# Designing a minibinder for a nicotinamide-nucleotide amidohydrolase family protein

The target is a nicotinamide-nucleotide amidohydrolase family protein from Chitinophagaceae.

Target sequence: MLFENKANTIRALLAARHETIAVAESVTAGYVQAILSSAEEASFFFQGGITTYNLGQKCKHLHIDPIEAEFSNCVSAKVALQMSIGVQKLFMSDYGIAITGYAAPLPEKGIHDIFAYVAATYKGEVLTLEKINSSAGAAPAVQVDYAEQVLRILEGCLERS

Starting binder sequence: MKRRFPEDDEDEEEEVEVLKEALAEKGYKVSAEILKKLYKYFYIADLTNDEMIELIVLQRGLR

Modelled complex:
């Protein structure tokens, strides 16, 4: 499985804490969730996740600020943070991690270089809030690259905790 | 929960103005242009005007 070694590393770090995580995705469309689920005995640490692919669904299920989301086309540090907190509450997990961003240019909104925001939270408190980029080319390769970066960020958060 | 589908721009404009006034009463000034965009998302996601107001108050009232 893609990035299986990273998923098992995250499993080990969370199992040592007896704690759980939930994942909120947009641009990565379930790639992070699928990778985490590939870890050995994933149900012990992985509570689940959700892919909310537009403003309305982010508001309905993750309770983000609809005005901030509209101004940012759902791509901002604040939206990522709210998605992470929202998914924590939705799945009653100890940790949340979220990503929102662009896998392809959107020239009509002035987006010529792609980027995403990643947020990780612990019991409602911010652990990290990062802007990431990708040079992986086509959108499917960008989604995979973003998912790898999310796992790397999460591992770093868990190692520093 | 059932929603009346917008039949034309006049029905949408009326509902947007109701939402705008409700938010203004709570101290939140939001343009009709923005609310019109949000309304369409909320409508298809089966969110009510009250739920939209609650989200705005929740997320912005904590500042």
């Amino acid at each position: 499985m893609l990035f299986e070694n990273k998923a098992n590393t995250i499993r080990a770090l969370l199992a040592a804490r007896h704690e759980t995580i939930a994942v909120a995705e947009s641009v990565t469309a379930g790639y992070v969730q699928a990778i985490l689920s590939s870890a050995e005995e994933a149900s012990f640490f992985f509570q689940g996740g959700i892919t909310t692919y537009n403003l309305g669904q982010k508001c309905k299920h993750l309770h983000i600020d609809p005005i901030e989301a509209e101004f940012s086309n759902c791509v901002s540090a604040k939206v990522a943070l709210q998605m992470s907190i929202g998914v924590q509450k939705l799945f009653m997990s100890d940790y949340g991690i979220a990503i929102t961003g662009y896998a392809a240019p959107l020239p009509e909104k002035g987006i010529h270089d792609i980027f995403a925001y990643v947020a990780a939270t612990y019991k409602g408190e911010v652990l990290t809030l990062e802007k990431i980029n990708s040079s992986a080319g086509a959108a499917p390769a960008v989604q995979v690259d973003y998912a790898e970066q999310v796992l790397r960020i999460l591992e770093g958060c868990l190692e520093r905790s | 929960m059932k929603r009346r589908f917008p039949e034309d721009d006049e029905d949408e404009e009326e509902e947007v103005e109701v939402l705008k006034e409700a938010l203004a009463e709570k101290g939140y000034k939001v343009s009709a242009e923005i609310l019109k965009k949000l309304y369409k998302y909320f409508y298809i996601a089966d969110l009510t005007n009250d739920e939209m107001i609650e989200l705005i108050v929740l997320q912005r009232g904590l500042r």

Every structure and binding outcome described here comes from computational prediction, and none has been measured.

## Trial 1: Lys37His and Leu47Asp

What happens when the binder takes Lys37His in helix 2 and Leu47Asp in the following loop? The pair is predicted to impair binding, so the starting design remains the current lead.

In the lead, Lys37 forms a salt bridge with the target's Glu70, and Leu47 rests against the target's Cys59 and Lys60. The variant cannot be placed on the target with confidence. Histidine is shorter than lysine and mostly uncharged, while aspartate puts a charge where a hydrocarbon sat, so either could be responsible.

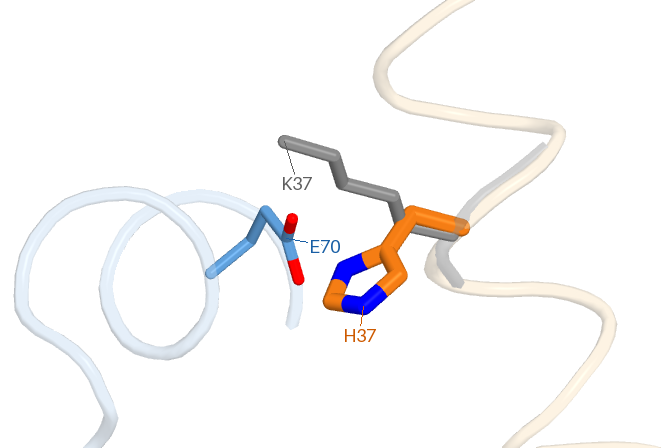
Lys37His near the target's Glu70, with the old side chain in gray, the new one in orange and target residues in blue. Throughout, dashed lines are the polar contacts of just the one model drawn; a bond that most other predictions lack is treated as absent in the text.

## Trial 2: Leu55Trp

How does the binder respond to Leu55Trp in helix 3? This substitution is predicted to impair binding severely and is discarded.

The binder's Leu55 nestles against Cys59, His63 and Pro66 of the target. With tryptophan there, no reliable bound arrangement emerges. A likely explanation is that the site fits a compact aliphatic side chain and has no room for a rigid double ring.

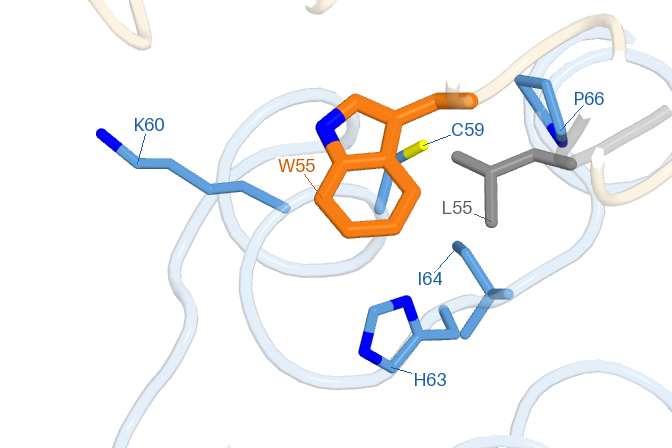
Leu55Trp with the target's Cys59, Lys60, His63, Ile64 and Pro66.

## Trial 3: Tyr41His and Arg63Gln

What follows from Tyr41His in helix 2 and Arg63Gln at the binder's C-terminus? Together they are predicted to improve binding, and both enter the current lead.

Tyr41 lies against the target's Asn54 and Leu55, whereas the smaller histidine keeps only Leu55. The binder's Arg63 sits near the target's Lys78, another positive charge, and the neutral glutamine makes no lasting contact. Relief of that repulsion may help, though neither substitution is tested alone. Elsewhere, the binder's Ile34 reaches the target's Glu70, and a backbone hydrogen bond to the target's Lys60 passes from the binder's Asp46 to Ala45.

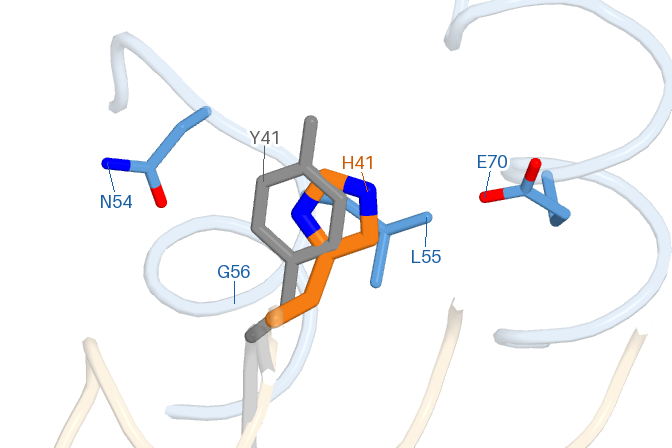
Tyr41His with the target's Asn54, Leu55, Gly56 and Glu70.

## Trial 4: Gln59His

What does Gln59His do in the binder's helix 3? It is predicted to improve binding and joins the current lead.

Glutamine hydrogen-bonds to the target's Gln82 and His63 backbone and leans on Asp65. Histidine gives up the bond to Gln82, but bonds to the backbone of both His63 and Asp65 and packs against Ile64, Asp65 and Gln82. The closer fit to this target loop probably explains the gain, which comes even though the binder's Ile34 slips away from the target's Glu70.

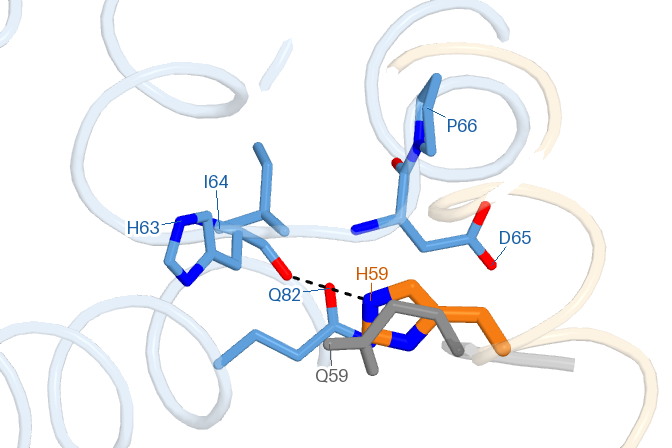
Gln59His with the target's His63, Ile64, Asp65, Pro66 and Gln82.

## Trial 5: His59Lys

How does His59Lys compare at the same binder position? It is predicted to leave binding about the same, so histidine stays.

Lysine keeps the bond to the target's His63 backbone and lies along His63, Ile64 and Asp65, without the Asp65 backbone bond or the Gln82 contact. The binder's Ile34 regains the target's Glu70, while its Leu47 loses the target's Cys59. Histidine and lysine both touch Ile64, unlike glutamine, which suggests that packing along this loop matters more than having a ring.

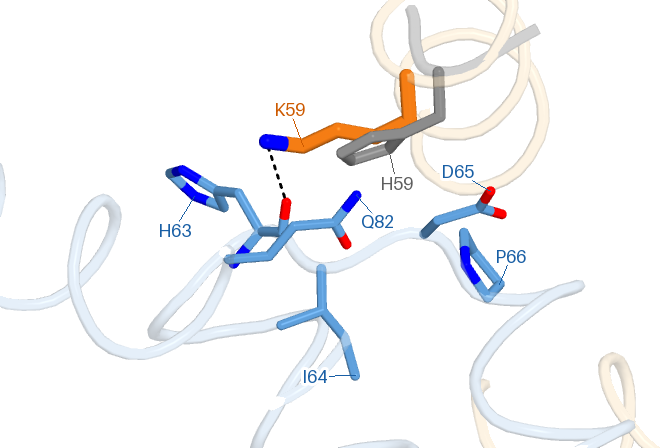
His59Lys with the target's His63, Ile64, Asp65, Pro66 and Gln82.

## Trial 6: Phe42Tyr and Leu47Met

What is the effect of the binder substitutions Phe42Tyr, in helix 2, and Leu47Met? Predicted binding hardly changes, and neither is kept.

Phe42 touches the target's Leu55, Cys59 and Pro66, but tyrosine holds no stable contact, perhaps because its hydroxyl suits this nonpolar patch poorly. Methionine covers the target's Cys59 and Lys60 as leucine does. A salt bridge also appears between the binder's Glu51 and the target's Lys60, and it may offset the lost packing.

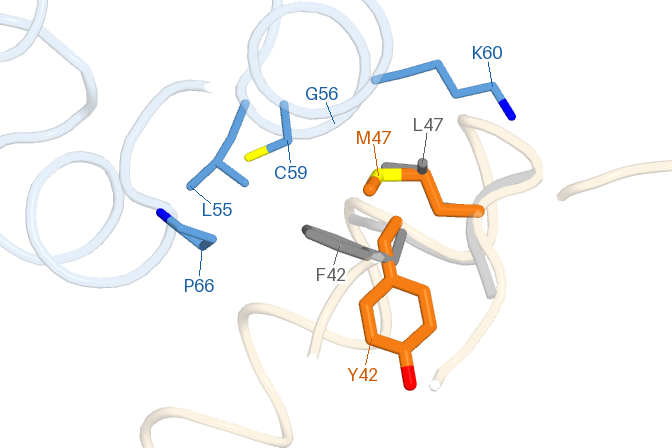
Leu47Met and Phe42Tyr with the target's Leu55, Gly56, Cys59, Lys60 and Pro66.

## Trial 7: Ile44Glu and Leu47Phe

How does the binder fare with Ile44Glu in helix 2 alongside Leu47Phe? The combination is predicted to improve binding and becomes the current lead.

Position 44 makes no consistent target contact with either side chain. Phe47 meets the same target residues as leucine, Cys59 and Lys60, and its flat ring may cover the cysteine and the lysine's hydrocarbon stem more fully. The contacts do not settle which substitution helps. The binder's Lys37 meanwhile loses its salt bridge to the target's Glu70, so that bridge appears dispensable.

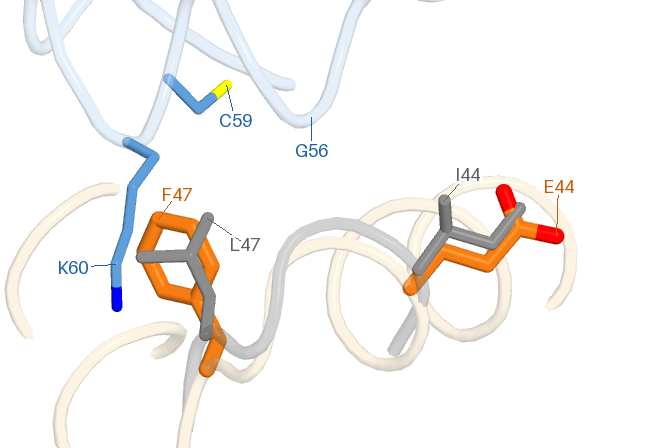
Leu47Phe and Ile44Glu with the target's Gly56, Cys59 and Lys60.

## Trial 8: Ile34Leu and Gly61Arg

What comes of Ile34Leu in the binder's helix 2 with Gly61Arg in helix 3? These substitutions are predicted to improve binding, and the current lead takes both.

Ile34 touches only the target's Phe71. Leucine, which branches farther from the backbone, spreads across Ile67, Glu70 and Phe71, although the binder's Ile56 loses touch with the target's Pro66. Position 61 has no regular target contact before or after. The broader packing is a plausible cause, but replacing glycine could also steady helix 3.

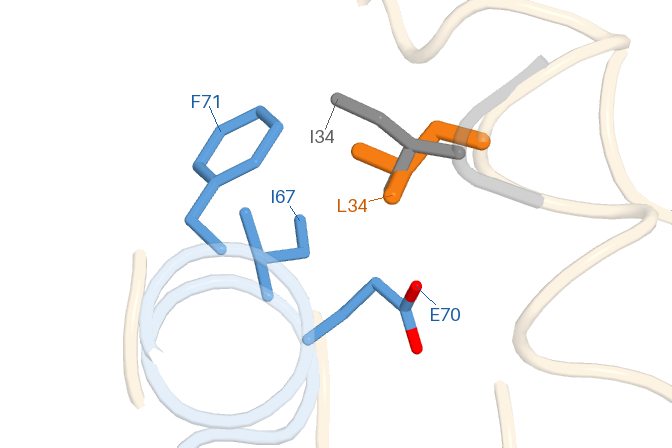
Ile34Leu with the target's Ile67, Glu70 and Phe71.

## Trial 9: Phe5Arg and Lys37Arg

What if the binder carries Phe5Arg in its N-terminal loop together with Lys37Arg? Binding is predicted to stay much as it is, and the current lead stands.

Neither residue at position 5 engages the target steadily. Arg37 lies against the target's Glu70 as lysine does and restores the salt bridge. The bridge brings no evident benefit, possibly because water competes for the charges.

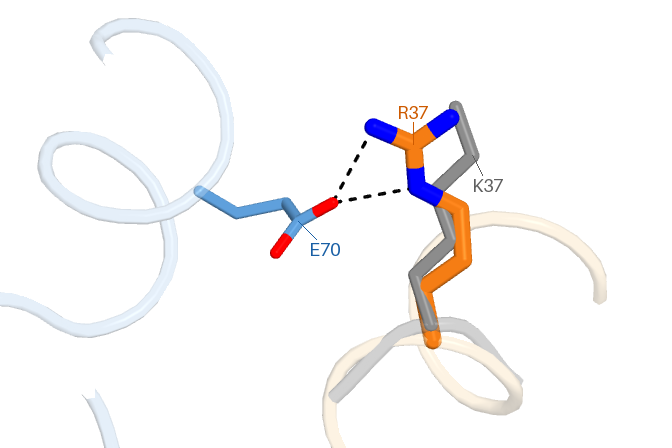
Lys37Arg beside the target's Glu70.

## Trial 10: Leu34Met and Asn49Leu

What do Leu34Met and Asn49Leu, the latter in the binder's helix 3, change? They make little difference to predicted binding and are set aside.

Methionine reaches the same target residues as leucine, Ile67, Glu70 and Phe71, so a flexible nonpolar chain seems to serve here too. Position 49 forms no lasting contact in either version. The binder's Arg60 stops packing on the target's Ile67, with no apparent net cost.

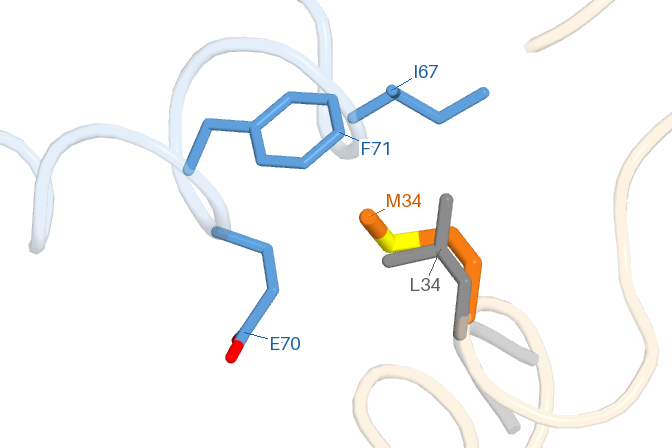
Leu34Met with the target's Ile67, Glu70 and Phe71.

## Trial 11: Leu34Met and Asp46Gly

How does Leu34Met behave when paired with Asp46Gly in the binder's loop after helix 2? The prediction is for essentially unchanged binding, so neither is carried forward.

Met34 again covers the target's Ile67, Glu70 and Phe71. In the current lead, Asp46 makes a backbone hydrogen bond to the target's Lys60, whereas glycine only grazes that residue. This bond therefore seems to be one the interface can spare.

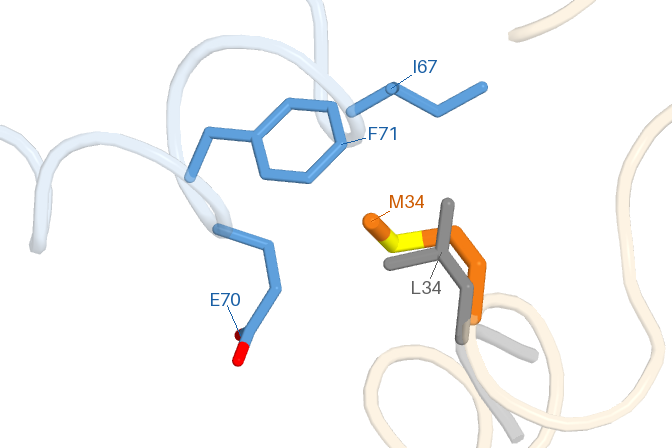
Leu34Met, from the variant also carrying Asp46Gly, with the target's Ile67, Glu70 and Phe71.

## Trial 12: Tyr28Phe and Lys37Arg

What results from Tyr28Phe, in a binder loop, plus Lys37Arg? This pair is predicted to have no appreciable effect on binding and is not adopted.

Position 28 has no stable target contact with or without its hydroxyl. Arg37 again adds a salt bridge to its packing on the target's Glu70, and again no advantage follows.

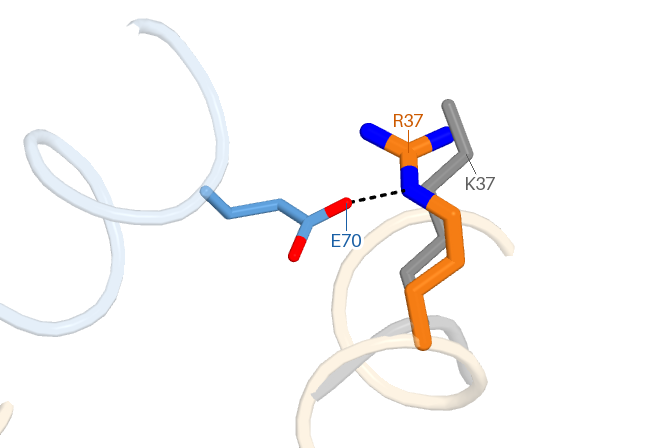
Lys37Arg, from the variant also carrying Tyr28Phe, beside the target's Glu70.

## Trial 13: Phe5Arg

What does the binder's Phe5Arg do by itself? Predicted binding holds level, and Phe5 is retained.

Neither side chain settles on the target, and the only contact gained is between the binder's His59 and the target's Gln82. The result makes it unlikely that Phe5Arg masks a benefit of Lys37Arg in trial 9.

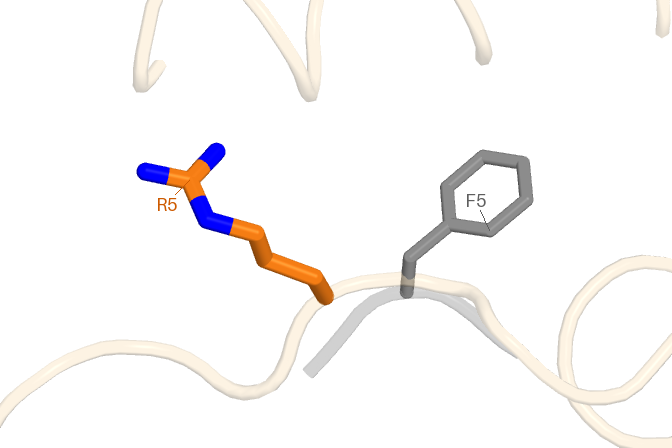
Phe5Arg, with no target residue close enough to be drawn.

## Trial 14: Glu21Gln and Lys37Arg

Where does Glu21Gln in the binder's helix 1 lead when combined with Lys37Arg? Binding is expected to remain similar, so the current lead is unchanged.

Position 21 makes no sustained target contact, charged or neutral. Arg37 forms its salt bridge with the target's Glu70 once more. With the same outcome beside different partner substitutions, arginine and lysine look interchangeable here.

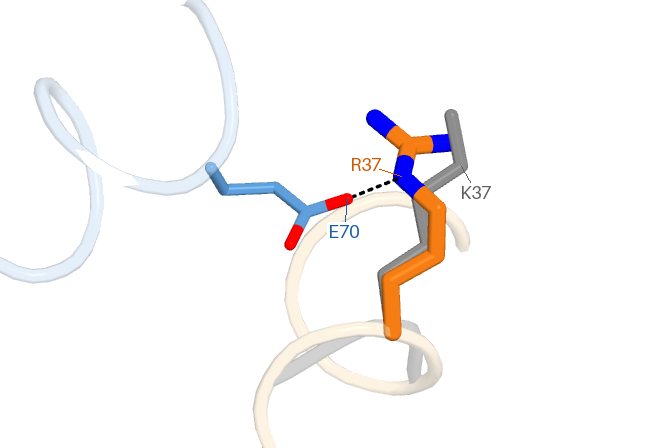
Lys37Arg, from the variant also carrying Glu21Gln, beside the target's Glu70.

## Trial 15: Leu38Ala and Asp46Glu

What happens with Leu38Ala in the binder's helix 2 and Asp46Glu in the loop? The pair is predicted to impair binding greatly and is dropped.

Leu38 packs against the target's Leu55, Pro66 and Glu70, while alanine merely brushes Pro66, Ile67 and Glu70. Glu46 loses the backbone bond to the target's Lys60 and scarcely touches it. New contacts from the binder's Ile56 to the target's Pro66 and Ile67, and from its His59 to the target's Gln82, do not compensate. Because losing the Lys60 bond is tolerated in trial 11, a gap left by Leu38 is the likelier cause, although glutamate may contribute.

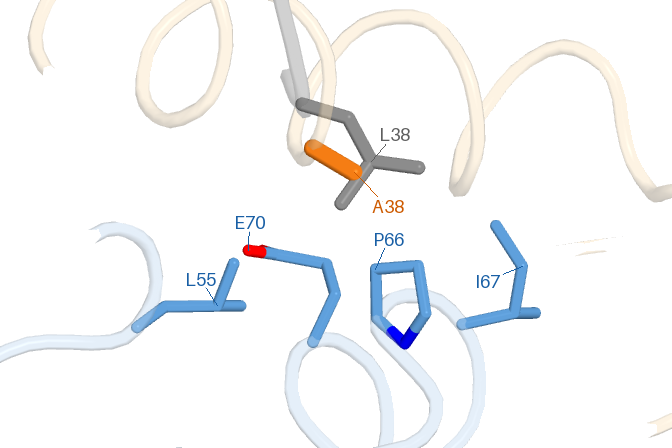
Leu38Ala with the target's Leu55, Pro66, Ile67 and Glu70.

## Trial 16: His41Gln and Phe47Trp

How do the binder substitutions His41Gln and Phe47Trp affect the complex? They are predicted to impair binding sharply, and the current lead is kept.

Gln41 preserves the contact with the target's Leu55 and adds a hydrogen bond to Glu70. Trp47 still lies on the target's Cys59 and Lys60 and adds a bond to the Gly56 backbone. The only contact lost is the backbone bond from the binder's Asp46 to the target's Lys60, so the contacts do not explain so large a decline. Tryptophan may strain the loop, or glutamine may cover the target's Leu55 less well than a ring.

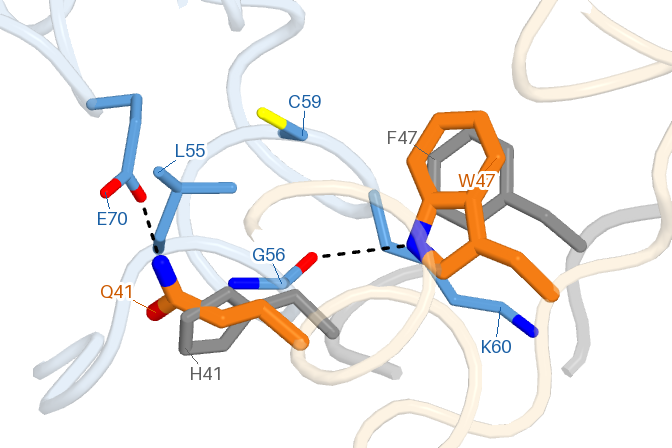
Phe47Trp and His41Gln with the target's Leu55, Gly56, Cys59, Lys60 and Glu70.

## The final design

The best design overall comes from trial 8 and carries Ile34Leu, Tyr41His, Ile44Glu, Leu47Phe, Gln59His, Gly61Arg and Arg63Gln. It is predicted to bind far better than the starting design, and its interface is modelled with confidence.

Final binder sequence: MKRRFPEDDEDEEEEVEVLKEALAEKGYKVSAELLKKLYKHFYEADFTNDEMIELIVLHRRLQ

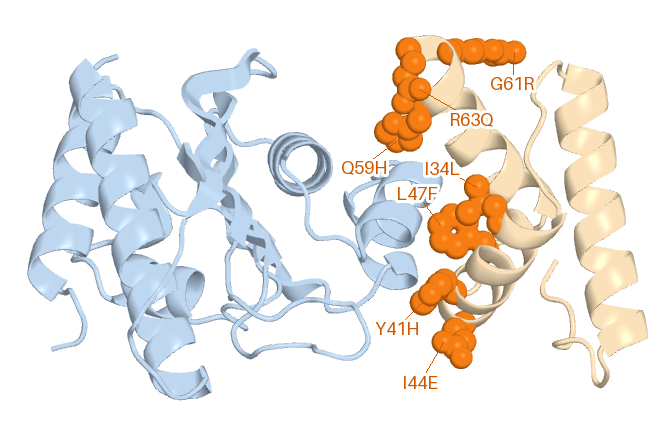
The whole final complex, with the target in pale blue, the binder in pale orange and side chains that differ from the start as orange spheres.

## What this target wants from a binder

The predictions favor well-fitted nonpolar side chains over the target's Leu55, Cys59, Pro66, Ile67 and Phe71. The binder's Leu38 and Leu55 appear central, supported by Val30, Phe42 and Ala45. Binder position 34 suits leucine or methionine. Position 47 accepts leucine, methionine or phenylalanine, with phenylalanine in the best design.

Among polar residues, the predictions favor histidine or lysine at binder position 59, packed along the target's His63 to Asp65 loop and bonded to its backbone. The best design also sets His41 against the target's Leu55, and forms salt bridges from its Glu51 to the target's Lys60 and from its Arg60 to the target's Asp65. Lysine or arginine serves at binder position 37, and a neutral residue at 63 avoids a like charge near the target's Lys78.

The clearest thing to avoid is tryptophan at binder position 55. The predictions also disfavor Leu38Ala with Asp46Glu, Lys37His with Leu47Asp, and His41Gln with Phe47Trp, though each is tested only as a pair. An added hydrogen bond or salt bridge does not by itself ensure better predicted binding, and the fit of the side chains appears to be the better guide.